# Antibody contacts on a polar face of a DUF3489 protein

This site on a DUF3489 domain-containing protein from Alphaproteobacteria offers a binder little hydrophobic surface. Its helices, strands and loops expose acidic side chains interspersed with glutamines and arginines, all comfortable in water. An antibody has to repay the cost of displacing that water through well-placed polar partners and close packing.

Target sequence: MSRLHLSEPETKSKMVTKQQTLIDMLKRQQGATLDEIVEATGWQKHTARGAMSGALKKRLGHLISSEKEERGRVYRIEEA

Starting antibody Fv: VH: EVQLQESGAELMKPGASVKISCKATGYTFTGNYIEWIKQRPGHSLEWIGEILPSTGRTYYNEKVKGKVTFTADASSNTAYMQLSSLTSEDSAVYYCARKNNAIDYWGQGTTLTVSS VL: DIELTQSPATLSVTPGDSVSLSCRASQSVSVLLHWYQQKSHESPRLLIKYANKLESGIPSRFSGSGSGTDFTLSINSVETEDFGVYFCQQSVSSLPTFGGGTKLDIK

In silico complex, binder last:
């Protein structure tokens, strides 16, 4: 799966900005836990989960993996 | 109460190696990254890298690759940073710190002086 | 590397003054920008995480704002214990970086 390019116009809403925050966090080598995502975005947990399973995967083509660690479940954007 | 207690000040000669310890208390040691940060007088804080004690997973600042090695001992709640081939550029205060979202608790710092 | 530029380098004030400290990023860091205070001969202390979220135990006279590249730490009515150096730090990339600091001095 190829990576979707996120060159969104600046006319997009705050939701697009929060989506970019999520993408940035998931691209880090360390990834991000759900608690980190919620704290950074201000989303509720279900919104953050929905963004990862729906919007990022279906609309933007990012492949997101997760791994359970002692600090919690860690999400990352996979590189193909 | 979260506390990170670092080992004492070190006076070293160029070319030597040193190992700085960081003992954690007051939280589940294996559940958070331990950060290592360098502060030289007249310079900004510089991130050296981090270790996740539960897995031993490490991330290093590329600028210090080959200079620095992180380890952790879950049985003693202690993280370690080893610096090798010391030069005067390594003279600084070295902090260990816990990361929980941001870097929320810092050790007291270890002063390393490298002089001939 | 993402460079963080803090200004001014030094800010001299009288207790009771209100101040604003600037941190500018060389590229967007979204809201992944954190603020620390370091008093003389002490370790840094976390004040603000994610641009505007006050850390537990930090006085409410501290606040943060901004997103993207321009961030501000505000101190409403500076107290004598507030003097020291303030650093910003980004966590948007795999390589966290710190600003050069702003020293808050008594006038």

Residues are numbered sequentially along each chain, not by an antibody scheme. All structures and effects on binding described here were computed, and none was measured. Each design was built from and compared with the reference, meaning the best design up to that point.

## CDR-H2 and the light chain's helix contacts

The first design made the swap heavy-chain L52→D in CDR-H2, where the leucine only grazed target E69 and R71. It outperformed the starting antibody in silico and became the reference.

The aspartate sat near the like charge of target E69, so its own contacts did not explain the gain. Around it, heavy-chain Y33 and Y59 gained hydrogen bonds to target E69 and R76, and light-chain S30 gained one to target T21. Losses included the salt bridge from heavy-chain R57 to target E69 and the bond from heavy-chain Y59 to the target Q29 backbone. The benefit may have come from this rearrangement.

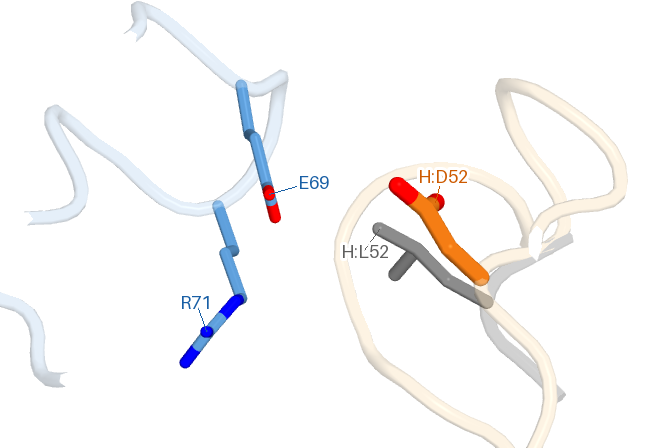
Heavy-chain L52→D near target E69 and R71, with the old side chain gray, the new one orange and target residues blue. The close-ups each come from a single predicted structure, whose polar contacts are dashed; the description keeps to bonds found in a majority of the models.

Light-chain S30→T added a methyl group to a CDR-L1 serine that packed against target T21 and hydrogen-bonded to it. The modelled interaction was essentially unchanged, and the reference kept serine. Threonine made both contacts, presumably because it retained the hydroxyl, although neighboring light-chain V31 lost its packing against target A40.

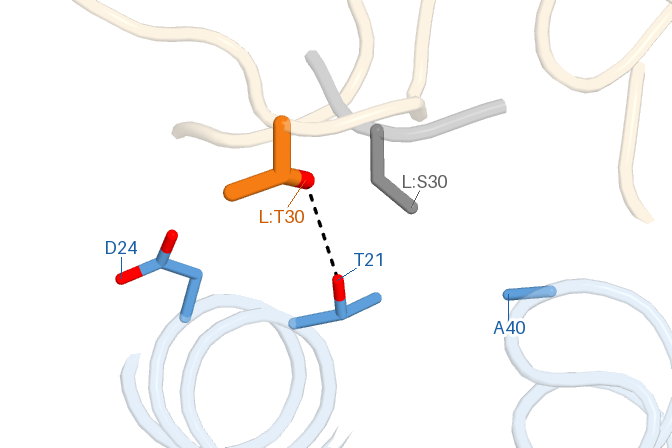
Light-chain S30→T with target T21, D24 and A40.

Light-chain Y50→R replaced a CDR-L2 tyrosine that lay against target E39 and A40. This design came out far behind in the prediction, and no reliable pose was found. An arginine beside a glutamate looks attractive, but a flexible charged chain was probably a poor substitute for a flat ring resting on the helix.

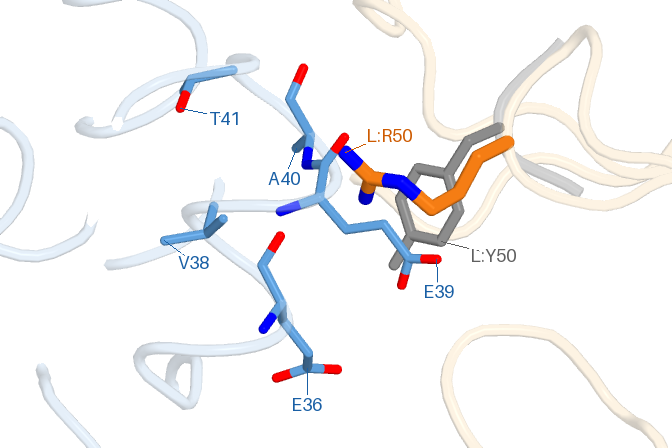
Light-chain Y50→R, laid onto the earlier design's pose, near target E36, E39 and A40.

Heavy-chain E50→K + light-chain S30→F + light-chain S93→R changed three loops together. The glutamate had hydrogen-bonded to target Q30, S30 had bonded to and packed against target T21, and S93 had only brushed target R28. The result was expected to be a much weaker binder and could not be placed with confidence. A reversed charge, a lost hydroxyl and a new positive charge near a target arginine were all plausible causes, and none could be singled out.

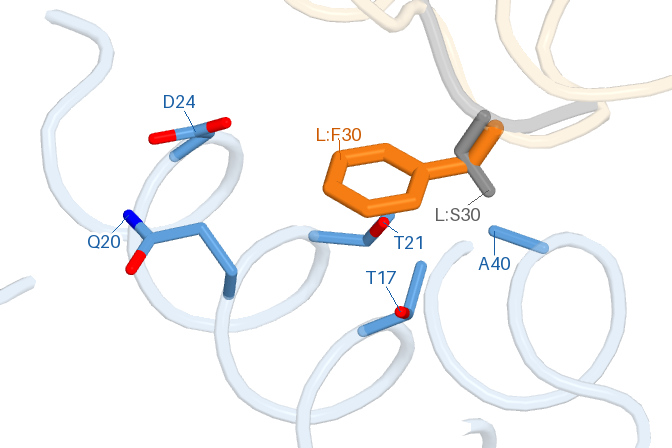
Light-chain S30→F, laid onto the earlier design's pose, near target Q20, T21 and D24.

## The strands, the Q29–Q30 loop and the adjoining helices

Heavy-chain R57→Y exchanged a CDR-H2 arginine that formed a salt bridge with target E67 while lying close to the like charge of target R76. The modelled interaction got much weaker, leaving no trustworthy pose. The salt bridge was probably worth more than any relief from repulsion.

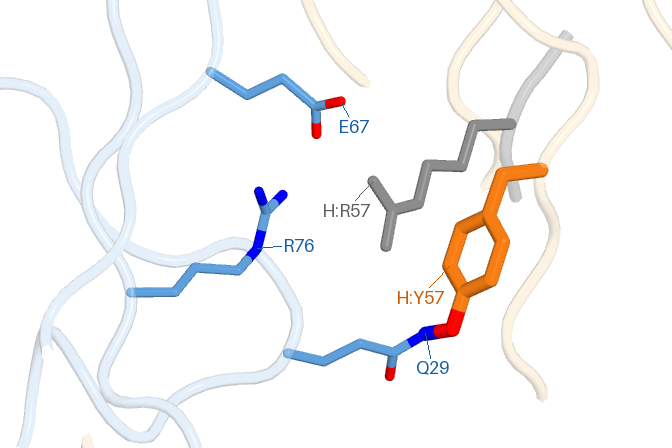
Heavy-chain R57→Y with target Q29, E67 and R76.

Heavy-chain R57→W put a larger ring in place of the same partner of target E67. It underperformed badly in silico, again without a dependable pose. Aromatic rings can stack against an arginine such as target R76, but the two results suggested that this position needed the charge and reach of its own arginine.

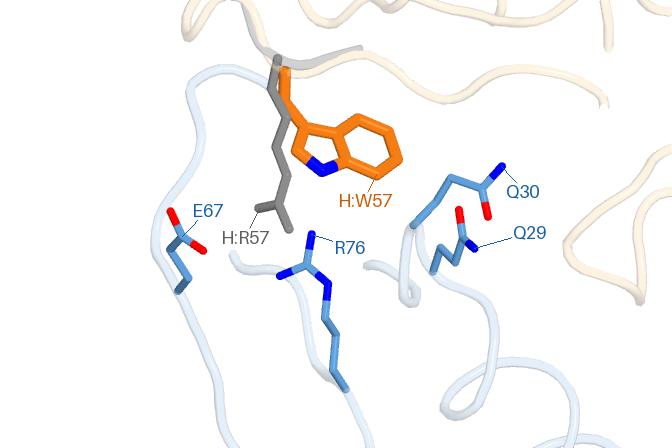
Heavy-chain R57→W, laid onto the earlier design's pose, near target E67 and R76.

Light-chain Y50→N substituted a small amide for the ring covering target E39 and A40. The swap was expected to reduce affinity. Asparagine still packed against A40 but not E39. Elsewhere, heavy-chain R57 regained its salt bridge to target E69, while heavy-chain Y59 lost its bond to target R76. Taken with the arginine variant, this pointed to the tyrosine's broad face as the useful feature.

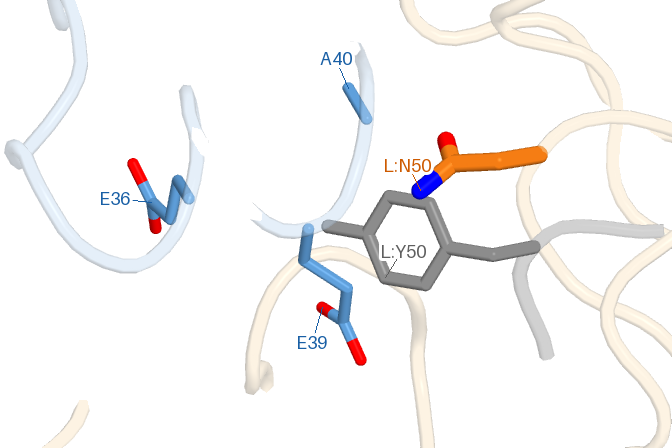
Light-chain Y50→N with target E36, E39 and A40.

With light-chain S30→I, a hydrocarbon side chain replaced the serine hydrogen-bonded to target T21. The design fell far behind in the prediction, and its binding position was uncertain. Isoleucine and the tolerated threonine both branch at the beta carbon, so the missing hydroxyl or the extra bulk was a likelier cause than branching.

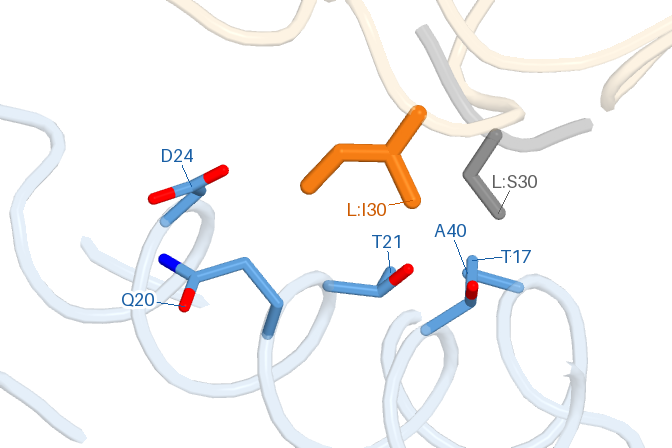
Light-chain S30→I with target Q20, T21 and D24.

Heavy-chain Y59→S shortened a CDR-H2 tyrosine that packed against target Q29 and Q30 and hydrogen-bonded to target R76. A much weaker binder was expected. Serine made no consistent target contact, and the pose shifted. Heavy-chain Y33, E50 and R57 lost their polar links to target E69, Q30 and E67, respectively. The ring seemed to hold this whole region in register, which a hydroxyl on a short side chain could not do.

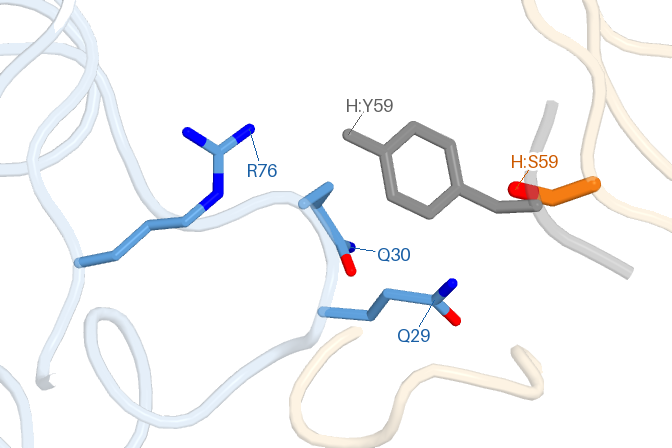
Heavy-chain Y59→S with target Q29, Q30 and R76.

Heavy-chain E50→N made the hydrogen-bond partner of target Q30 shorter and neutral. The modelled interaction weakened sharply. Asparagine hardly reached Q30, and heavy-chain K99 now lay close to the like charge of target R28. The glutamate may therefore have both spanned the gap to Q30 and offset nearby positive charge.

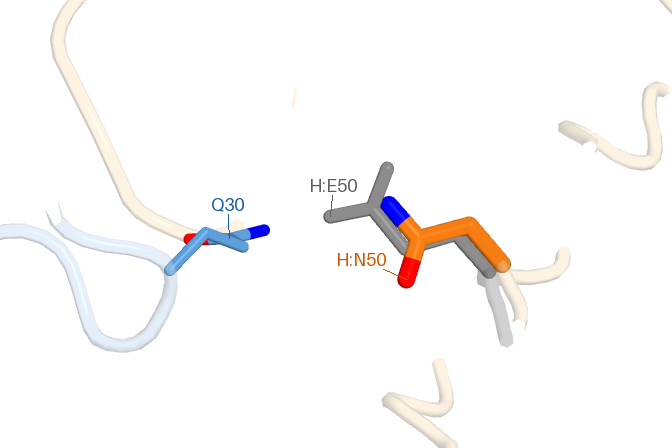
Heavy-chain E50→N with target Q30.

The next design combined heavy-chain T30→H + heavy-chain E50→R + light-chain L32→I. In the reference, T30 skimmed target E70, E50 bonded to target Q30, and L32 packed against target M25 and A40. The combination was expected to reduce affinity greatly, and no convincing pose emerged. Losing the glutamate fitted the other results at that position, but the histidine and the reshaped hydrophobic side chain could also have contributed.

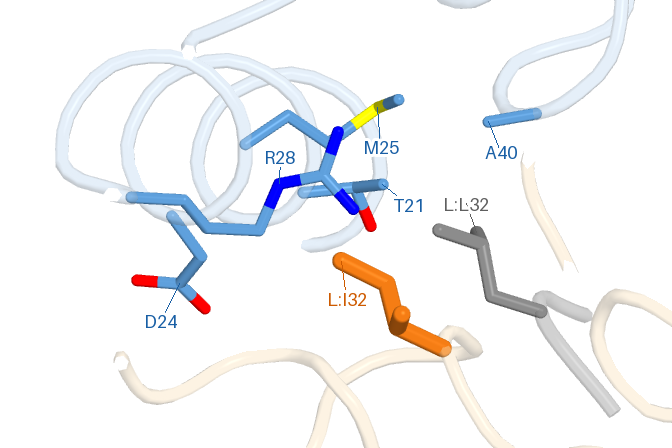
Light-chain L32→I with target T21, M25, R28 and A40.

## CDR-L3 and the loop around R28

Light-chain S94→N altered a serine that packed against target R28, hydrogen-bonded to the target Q29 backbone, and used its own backbone to bond to target Q30. The design came out about level in the prediction, so serine stayed. Asparagine kept the Q29 backbone bond and packed against that residue, suggesting that either small polar side chain could serve. Heavy-chain Y59 and N101 lost their bonds to target R76 and E39, while light-chain S30 gained one to target D24.

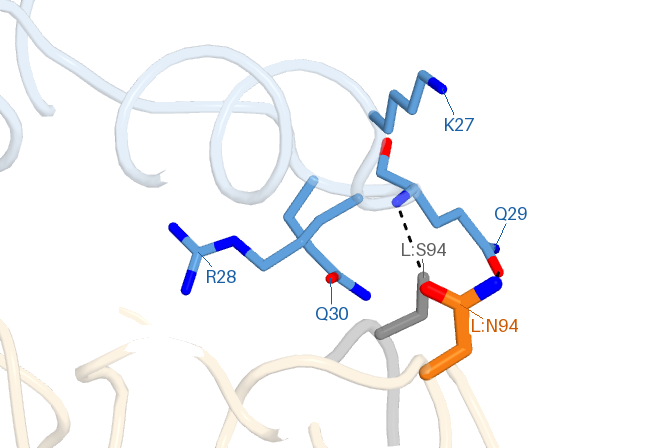
Light-chain S94→N with target R28, Q29 and Q30.

Light-chain S93→Y placed a ring where serine had made only glancing contact with target R28. It underperformed the reference in silico. Tyrosine engaged R28 no more closely, so the added bulk bought no direct contact. Some contacts were even gained elsewhere, including heavy-chain packing against target Q30, and the interface offered no clear reason for the decline.

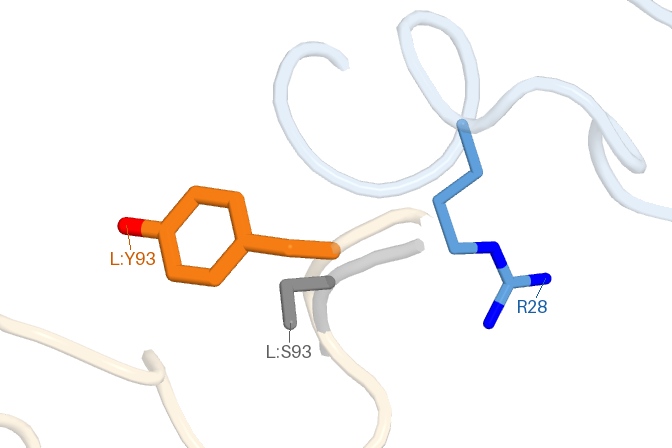
Light-chain S93→Y with target R28.

## CDR-H3 and its surroundings

Heavy-chain N101→H + light-chain K49→Y + light-chain S93→L involved two neighbors of the same acidic helix. N101 had packed against target E36 and hydrogen-bonded to target E39, the framework residue K49 had lightly touched E39, and S93 had grazed target R28. The modelled interaction became far weaker, with no credible pose. Removing a lysine from beside the acids or enlarging light-chain position 93 might have been responsible, but the three effects could not be separated.

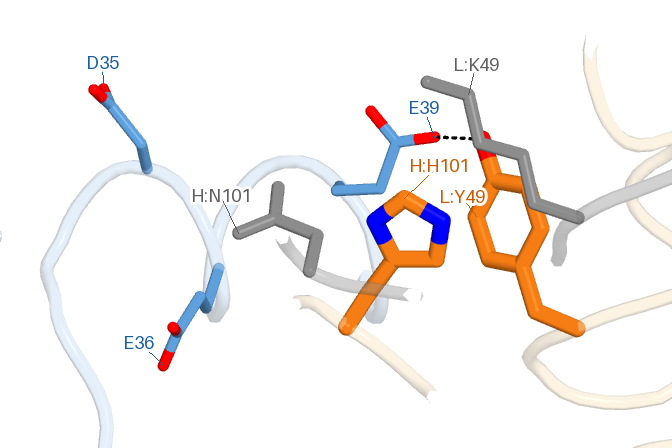
Heavy-chain N101→H + light-chain K49→Y with target D35, E36 and E39.

Heavy-chain Y59→K offered a long, positive side chain in place of the ring that contacted target Q29, Q30 and R76. This design trailed far behind in the prediction and had no well-defined pose. Lysine lacked the flat packing surface, as serine had, and may also have been repelled by R76.

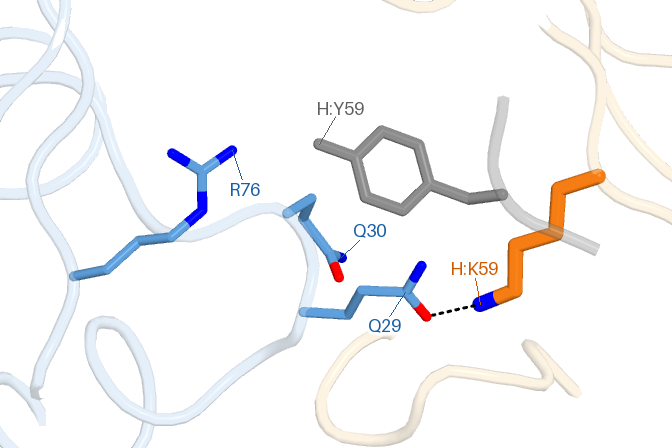
Heavy-chain Y59→K with target Q29, Q30 and R76.

Heavy-chain N101→F removed the CDR-H3 amide that rested on target E36 and bonded to target E39. The swap was expected to enhance affinity, and this design became the reference. Phenylalanine packed against target D35, E36 and E39, and heavy-chain E50 gained packing against target Q30. Acidic side chains have nonpolar stems, and covering them with a ring was apparently worth more than one hydrogen bond.

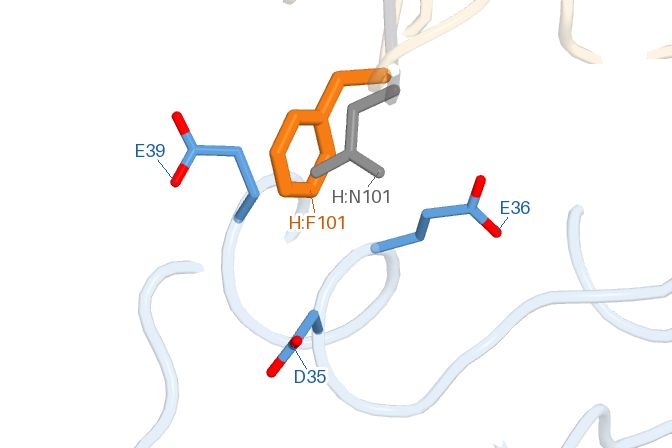
Heavy-chain N101→F with target D35, E36 and E39.

Heavy-chain G31→S + light-chain S30→T + light-chain V92→A made three small changes. G31 had only skimmed target E70 and R71, S30 now packed against target T21 and bonded to target D24, and V92 packed against D24. The design came out ahead in the prediction, and all three swaps entered the reference.

Heavy-chain S31 remained marginal, and light-chain A92 only grazed target D24 and R28. Light-chain T30 packed against target Q20 and T21 and bonded to T21, which light-chain L32 now also contacted. The light chain may have settled more closely onto this helix. No single swap could be credited, particularly as the threonine alone had made no difference in an earlier reference.

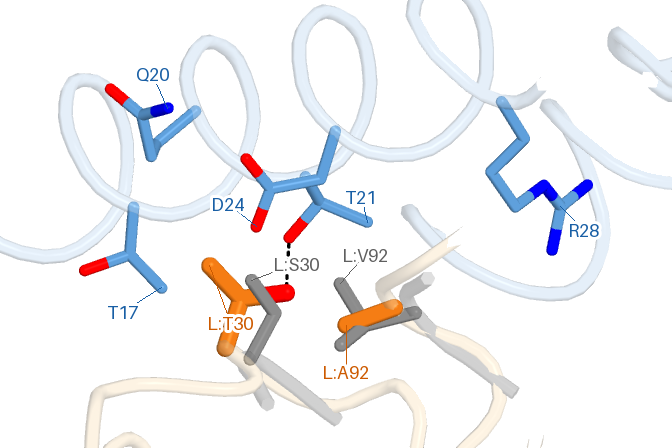
Light-chain S30→T + light-chain V92→A with target Q20, T21, D24 and R28.

Heavy-chain N100→K added a positive charge at a CDR-H3 position with no persistent target contact. Predicted affinity stayed about the same, and the swap was not kept. Lysine only brushed target E36, probably too loosely for the opposite charges to help.

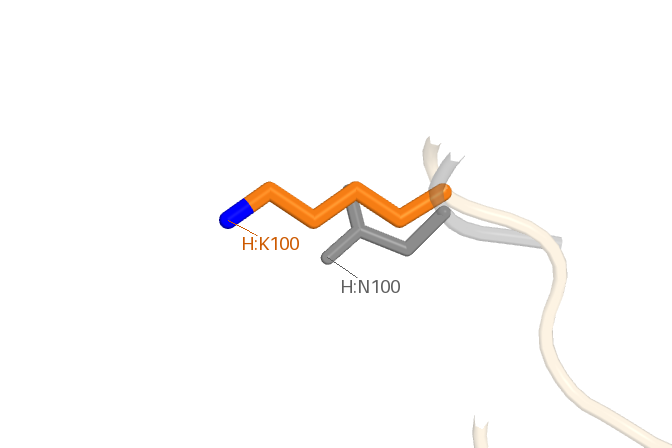
Heavy-chain N100→K, with no target residue close enough to be drawn.

## What the target wants from a binder

The best design carried heavy-chain G31→S + L52→D + N101→F and light-chain S30→T + V92→A. It had a confidently modelled interface and was expected to be a much stronger binder than the starting antibody.

Final antibody Fv: VH: EVQLQESGAELMKPGASVKISCKATGYTFTSNYIEWIKQRPGHSLEWIGEIDPSTGRTYYNEKVKGKVTFTADASSNTAYMQLSSLTSEDSAVYYCARKNFAIDYWGQGTTLTVSS VL: DIELTQSPATLSVTPGDSVSLSCRASQSVTVLLHWYQQKSHESPRLLIKYANKLESGIPSRFSGSGSGTDFTLSINSVETEDFGVYFCQQSASSLPTFGGGTKLDIK

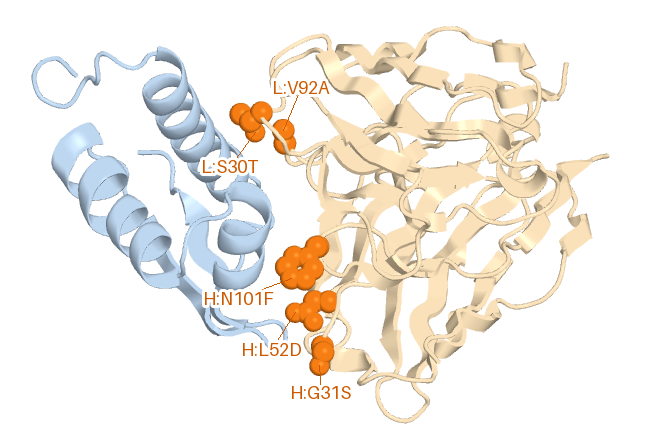
The whole final complex, with the target pale blue, the antibody pale orange and side chains that differ from the start shown as orange spheres.

The predictions favored aromatic rings laid across polar side chains: heavy-chain F101 on target D35, E36 and E39, light-chain Y50 on target E39 and A40, and heavy-chain Y59 on target Q29 and Q30. They also favored long charged residues with specific partners, namely heavy-chain R57 for target E67 and heavy-chain E50 for target Q30. Aspartate was preferred to leucine at heavy-chain 52, possibly through its neighbors.

On the light chain, the predictions favored a small hydroxyl-bearing residue at position 30, beside target T21, and accepted serine or asparagine at 94, against the target Q29 backbone. They argued against trading either tyrosine for a small or positive side chain, replacing heavy-chain R57 with a ring, or giving up heavy-chain E50. Isoleucine at light-chain 30 and tyrosine at light-chain 93 were also best avoided. Adding positive charge merely because the site was acidic brought no predicted benefit.